Side-chain swaps in a minibinder against a Nocardia beta-sandwich protein

The target is the LtfC/p132/Gp6 beta-sandwich domain-containing protein from Nocardia.

Target sequence: MTDQKQLGFDPINRTLVLSKGADFVHTVALADGPGFPTGTAVRIILLDATETVLDTWSAVLTTTEARFVIQSELADLIPAGAKYRLYVSYPTTPTTEYLWFYGAVRRKQ

Starting binder sequence: SLEELLAQARSAEEKELRRQYLAQKAVFEDFMRLASEMEELHLAKSKSEEMKAKIRRAYAAQKQLKRDAFSEHMAEIRRQFLRARSQ

Predicted structure:
């Protein structure tokens, strides 16, 4: 592929799945390269249908992974019909924000 | 304190470690502020003292995970700084 048809970072649409009583456990892992720079933040913003923030979830990072462990007591508060956006904030001055994933929250229960 | 130690940074390696500390501290402080705001929001919406207790425990657990990670990172920065100083 020698030509690019888009400008800017292209986020991935994926469904975030929640089940009543289950923790939300998910790892975003880097495949290659030097890893997350020190000071990087990885967050999921949960939104209702009117784009009002329901919660903000933060990952715990290693050099190559951003791991979410969100207790079910908090995850259960997110209603069906919610949406999410997962941002990676790089520690430049000012910070550089990328939207990596976005989509619907789907409740299995 | 680690901040006092890092204030003495001289070499490029030492100054980079100070920058890393400050960046990580800023992320940690932002998290703690956001978590407290979200906890307050959920407590205000809660219908019972039992649910409020669950919310408080859940946010305490989230905060503790972040404190442990930040403490480990600070310990690693201190080790790297002392190693750099000894070269």
């Amino acid at each position: 592929m020698t030509d690019q048809k888009q400008l800017g970072f292209d986020p991935i649409n994926r469904t975030l799945v929640l089940s009543k009583g289950a923790d939300f456990v998910h790892t975003v892992a880097l495949a290659d390269g030097p890893g997350f720079p020190t000071g990087t933040a990885v967050r999921i913003i949960l939104l209702d249908a009117t784009e009002t923030v329901l919660d903000t979830w933060s990952a715990v990072l290693t050099t190559t992974e951003a791991r979410f462990v969100i207790q079910s007591e908090l995850a259960d508060l997110i209603p069906a019909g919610a949406k999410y956006r997962l941002y990676v904030s790089y520690p430049t001055t000012p910070t550089t924000e990328y939207l990596w994933f976005y989509g619907a929250v789907r409740r299995k229960q | 304190s680690l901040e006092e130690l890092l204030a003495q940074a001289r070499s490029a390696e030492e100054k980079e470690l100070r920058r890393q500390y400050l960046a990580q501290k800023a992320v940690f402080e932002d998290f703690m502020r956001l978590a407290s705001e979200m906890e307050e929001l959920h407590l205000a919406k809660s219908k019972s003292e039992e649910m409020k207790a669950k919310i408080r425990r859940a946010y305490a657990a989230q905060k503790q995970l972040k404190r442990d990670a930040f403490s480990e990172h600070m310990a690693e920065i201190r080790r790297q700084f002392l190693r750099a100083r000894s070269q």

Every structure and binding outcome described here comes from computation, and none from experiment.

1. If we introduce K54->Y/K66->R into the binder, we see looser predicted binding, so the starting design remains the current lead. Both positions are on helix 3, where K54 rests against target E73 and K66 hydrogen-bonds to the backbone of target A59. The variant cannot be placed reliably on the target, so its contacts are unknown, and neither swap can be blamed alone.

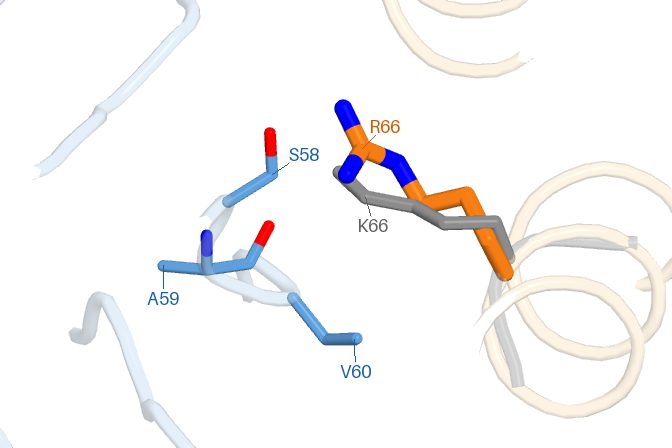
Binder swap K66->R overlaid on the earlier pose, with the old side chain in gray, the new one in orange and target S58, A59 and V60 in blue. The close-ups each come from a single predicted structure, whose polar contacts are dashed; a bond that most other predictions lack is treated as absent in the text.

2. The Q24->E variant is predicted to engage the target more strongly than the current lead, and the swap is carried forward. On helix 2, the glutamate keeps the glutamine's contact with target loop residue T38 and adds a hydrogen bond to the backbone of target G39. A carboxylate is a good acceptor for a backbone NH, which may explain the gain, although this bond does not persist in later models.

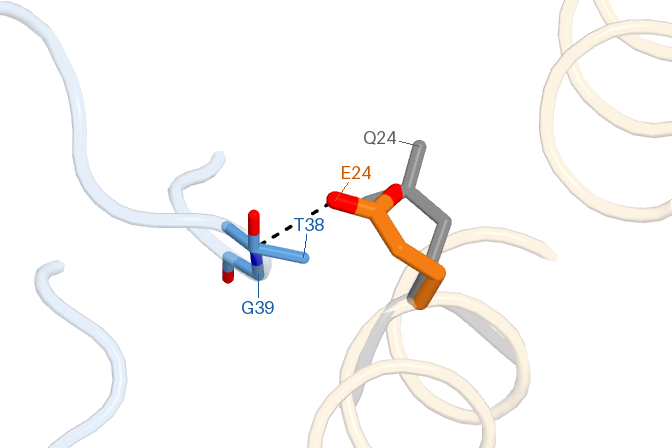
Binder swap Q24->E beside target T38 and G39.

3. With L34->Q/H42->N, modelled binding comes out far stronger than for the current lead, and both helix 2 swaps are kept. Binder L34 lies against target R43, whereas Q34 lies against target T56. Binder N42 retains the histidine's contact with target L77 but gives up its hydrogen bond and packing with target D55. Glutamine may suit these polar strand residues better than leucine does, but the effects of the two swaps cannot be separated.

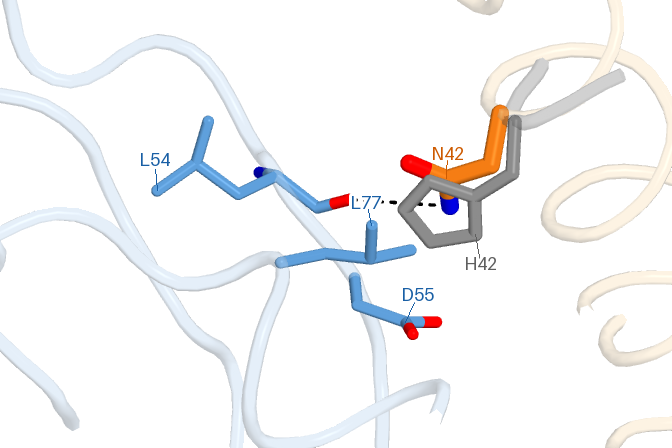
Binder swap H42->N with target L54, D55 and L77.

4. If M38->L is made, the binder is expected to bind far worse, and the swap is dropped. In the current lead, M38 reaches from helix 2 to target V53 and D55. The leucine variant has no dependable bound model. Both side chains are hydrophobic, so methionine's longer, unbranched shape may be what fits here.

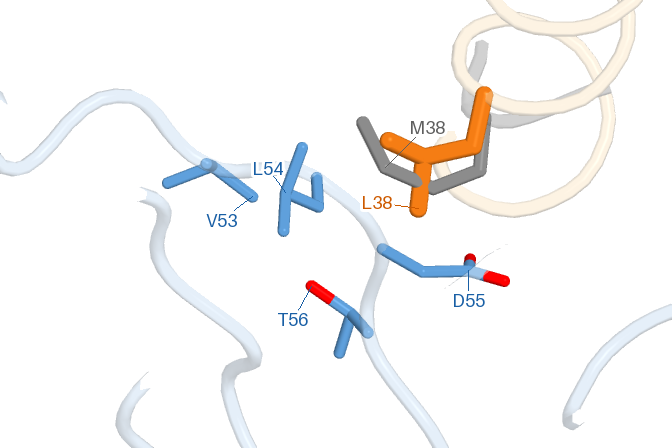
Binder swap M38->L with target V53, L54, D55 and T56.

5. Bottom line on N42->S/K45->L: much poorer predicted binding, so the current lead stands. On its helix 2, N42 sits against target L77 and K45 only grazes target L54. Serine may be too short to keep the former contact, and leucine removes a charge at the edge of the interface, but the variant's placement is too uncertain to confirm either as the cause.

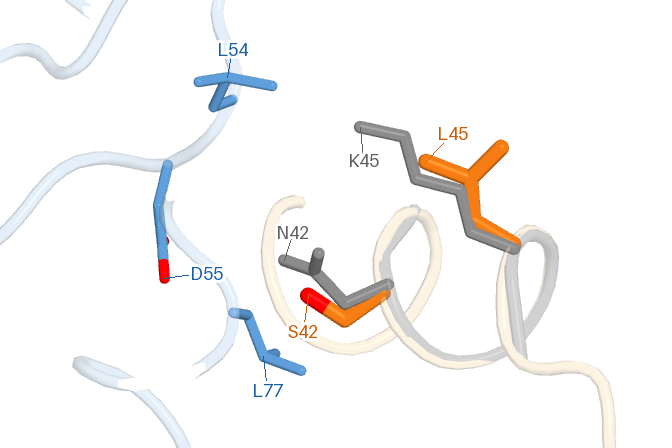
Binder swaps N42->S/K45->L overlaid on the earlier pose, near target L54, D55 and L77.

6. If we introduce I55->F, we see far looser computed binding, and isoleucine stays. Binder I55, on helix 3, makes a hydrophobic contact with L77 in a target helix. No trustworthy arrangement emerges with phenylalanine, whose rigid ring is perhaps too large for that space.

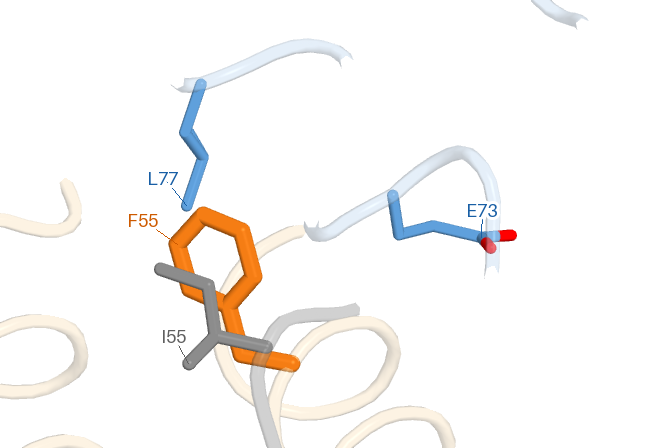
Binder swap I55->F beside target E73 and L77.

7. The M38->Y/N42->Y variant is predicted to engage the target far less strongly than the current lead and is set aside. Binder Y38 keeps the methionine's contacts with target V53 and D55, extends to target L54 and T56, and hydrogen-bonds to the latter. Binder Y42 still meets target L77, adding contact with target D55 and a hydrogen bond to the target L54 backbone. Meanwhile, binder I55 loses touch with target L77. The new contacts do not explain the drop, though the two rings might be propping helix 3 away from the target.

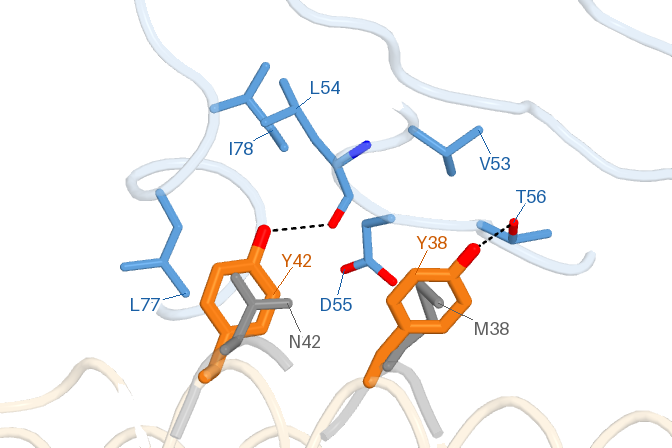
Binder swaps M38->Y/N42->Y with target V53 through T56, L77 and I78.

8. With Q62->V, predicted binding comes out far weaker than for the current lead, which keeps its glutamine. From helix 3, Q62 hydrogen-bonds to the backbone of target V69 and leans on target I70. The variant's binding mode is unresolved, but valine is shorter, has no side-chain amide to make that bond and is less suited to a helix, any of which could contribute.

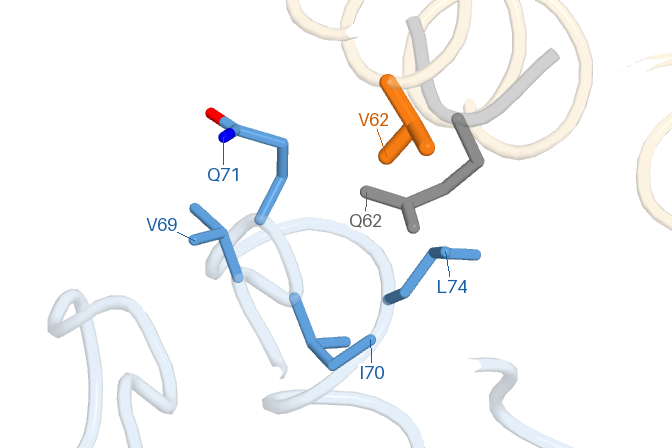
Binder swap Q62->V with target V69, I70, Q71 and L74.

9. If M38->S/A58->L is made, the binder is expected to bind far worse, and neither swap is kept. In the current lead, M38 covers target V53 and D55, while A58 on helix 3 tucks against target L74. With no reliable model of the variant complex, we can only infer that serine leaves a gap, that leucine crowds the target helix, or both.

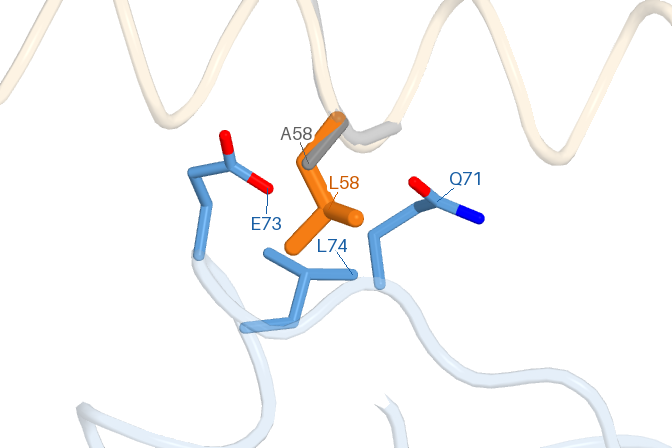
Binder swap A58->L overlaid on the earlier pose, near target Q71, E73 and L74.

10. Bottom line on V27->N/Q62->V: much poorer modelled binding, leaving the current lead unchanged. The swaps replace binder V27, which touches target G39 and A41 from helix 2, and again remove the amide that bonds to the target V69 backbone. The new contacts cannot be established. Since Q62->V alone causes a large loss in step 8, this says little about asparagine at binder position 27.

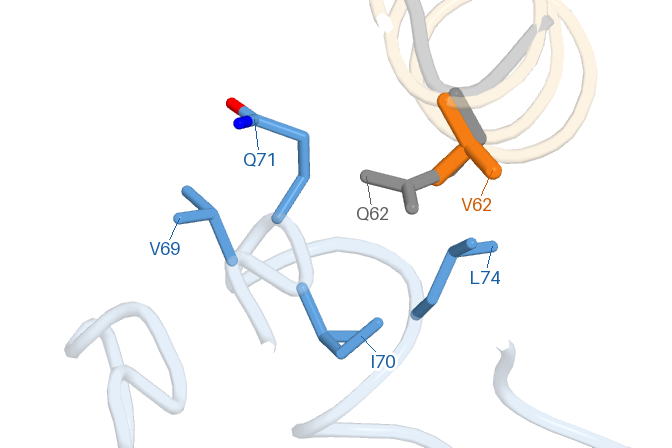
Binder swap Q62->V overlaid on the earlier pose, near target V69, I70, Q71 and L74.

11. If we introduce N42->F, the prediction is far looser binding, and asparagine stays. Binder N42 adjoins target L77, an apparently natural partner for phenylalanine, yet the variant finds no convincing fit. Together with steps 3 and 7, this suggests that a compact polar side chain suits the position better than a ring does.

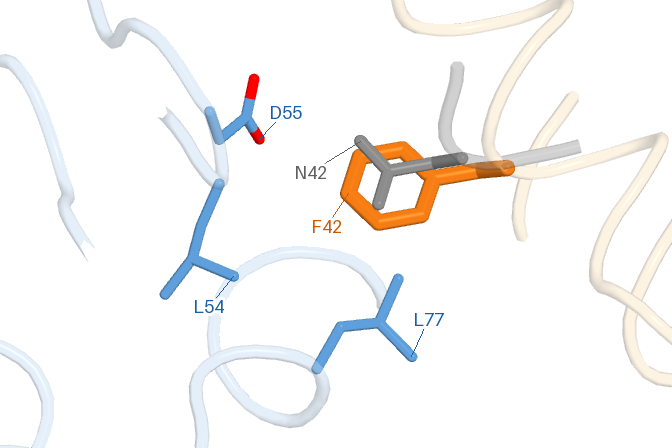
Binder swap N42->F with target L54, D55 and L77.

12. The L41->I/K45->N variant is computed to engage the target far less strongly than the current lead and is discarded. On helix 2, L41 only brushes target V53 and L54, and K45 brushes the latter. Neither replacement holds a consistent contact with the target. Losing such light contacts hardly explains so large a drop, although both new residues favor helices less than the old ones do.

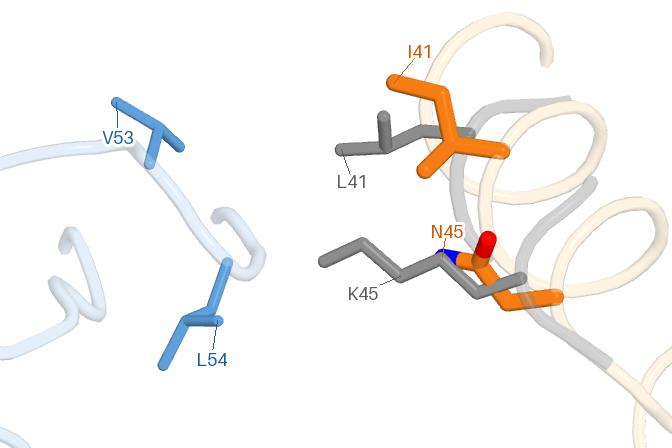
Binder swaps L41->I/K45->N beside target V53 and L54.

13. With E24->L/A58->S, predicted binding comes out weaker than for the current lead, and both swaps are dropped. Binder L24 still touches target T38, and binder S58 still touches target L74. The visible loss is at the unchanged binder Q62, which no longer bonds to the target V69 backbone or meets target I70. The serine sits one helical turn from that glutamine and may disturb it, though the leucine could also be responsible.

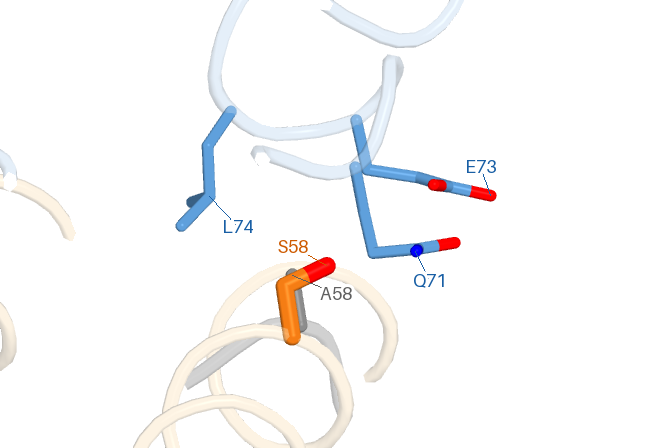
Binder swap A58->S with target Q71, E73 and L74.

14. If A58->K/Q62->L is made, the binder is expected to bind far worse, so the current lead holds. A long, charged side chain replaces the alanine against target L74, and leucine cannot reproduce the glutamine's hydrogen bond to target V69. The variant's position on the target is uncertain, but the result is consistent with steps 8, 9, 10 and 13.

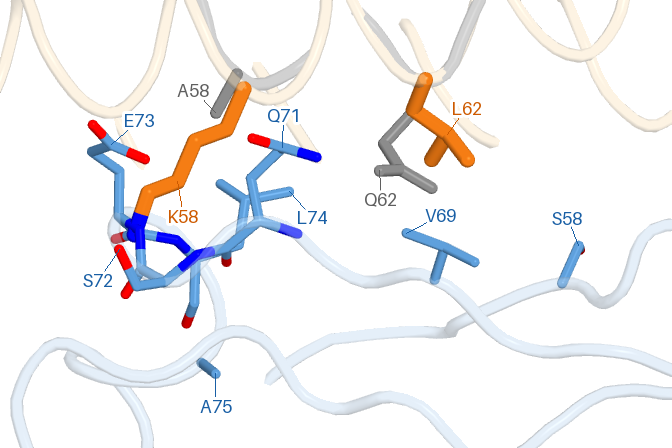
Binder swaps A58->K/Q62->L overlaid on the earlier pose, near target S58, V69 and Q71 through A75.

15. Bottom line on Q34->L/Y59->N: much poorer predicted binding, and neither swap goes forward. The first undoes part of step 3, removing the glutamine that meets target T56. The second removes a helix 3 tyrosine that hydrogen-bonds to target D55 while resting on target L74. Asparagine is probably too short to do both, but there is no dependable structure to check, and either swap could drive the loss.

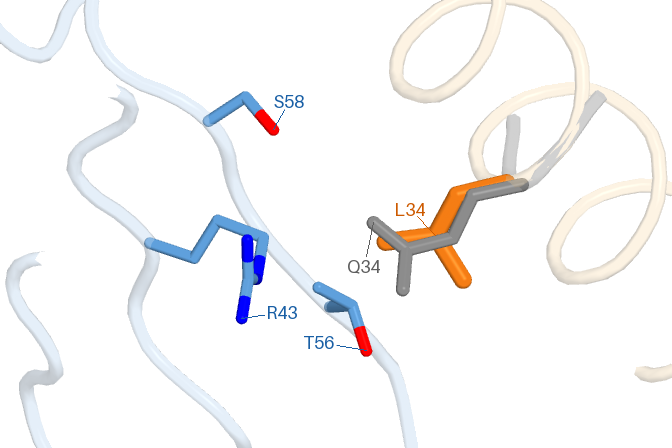
Binder swap Q34->L overlaid on the earlier pose, near target R43, T56 and S58.

16. If we introduce K66->H/H73->K, we see far tighter predicted binding, and this variant becomes the current lead. Where binder K66 bonds to the backbone of target A59, H66 bonds to that of target S58 and nestles against target S58 and V60. Further along helix 3, H73 only skims target L61, whereas K73 hydrogen-bonds to its backbone. Binder A23 also gains contact with target T38, as do binder A58 and A61 with target Q71. The histidine's flat ring and the lysine's reach may seat the binder more closely, though the credit cannot be divided.

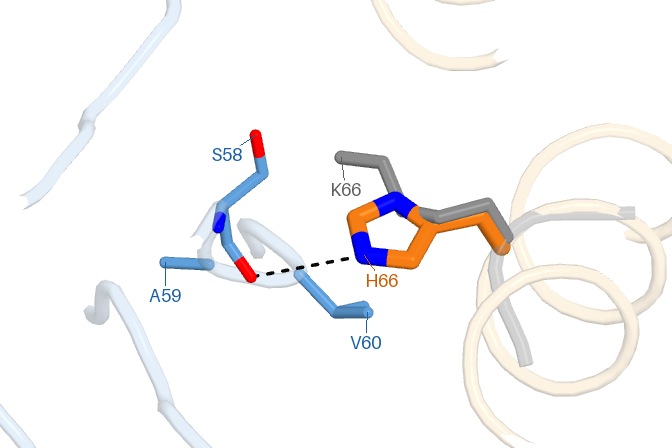
Binder swap K66->H with target S58, A59 and V60.

The best design overall is that of step 16, carrying Q24->E/L34->Q/H42->N/K66->H/H73->K. It is predicted to bind far better than the starting design, and its interface is modelled with confidence.

Final binder sequence: SLEELLAQARSAEEKELRRQYLAEKAVFEDFMRQASEMEELNLAKSKSEEMKAKIRRAYAAQKQLHRDAFSEKMAEIRRQFLRARSQ

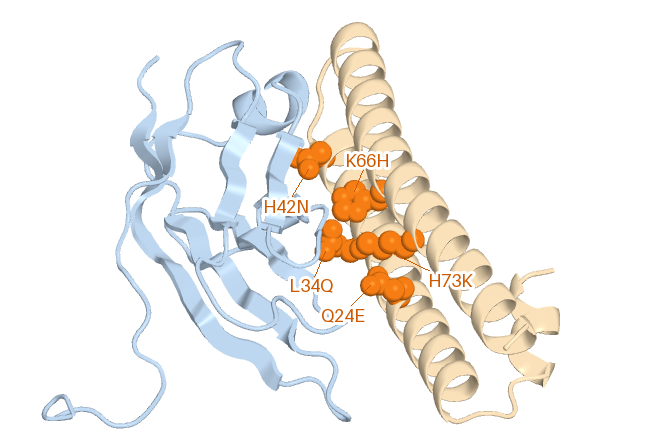
The whole final complex, with the target in pale blue, the binder in pale orange and side chains that differ from the start as orange spheres.

On binder helix 2, the predictions favor glutamate at 24 beside target T38, flexible methionine at 38 against target D55 and compact asparagine at 42 against target L77. They also favor glutamine at 34, which in the final model hydrogen-bonds to target R43 and S58. Binder Q20, A23, V27 and F31 add packing along target T38, G39 and S58.

On helix 3, they favor aliphatic I55 and small A58 against target L77 and L74 respectively, with binder Y59 bridging target D55 and L74. Beyond these, they favor side chains that hydrogen-bond to the target's backbone: binder Q62 to target V69, binder H66 to target S58 and binder K73 to target L61.

The clearest things to avoid, from single swaps in the binder, are leucine at 38, phenylalanine at 42 or 55, and valine at 62. Paired swaps argue less directly against enlarging A58, shortening Y59, placing tyrosines at 38 and 42, or replacing L41 and K45, however lightly those two touch the target.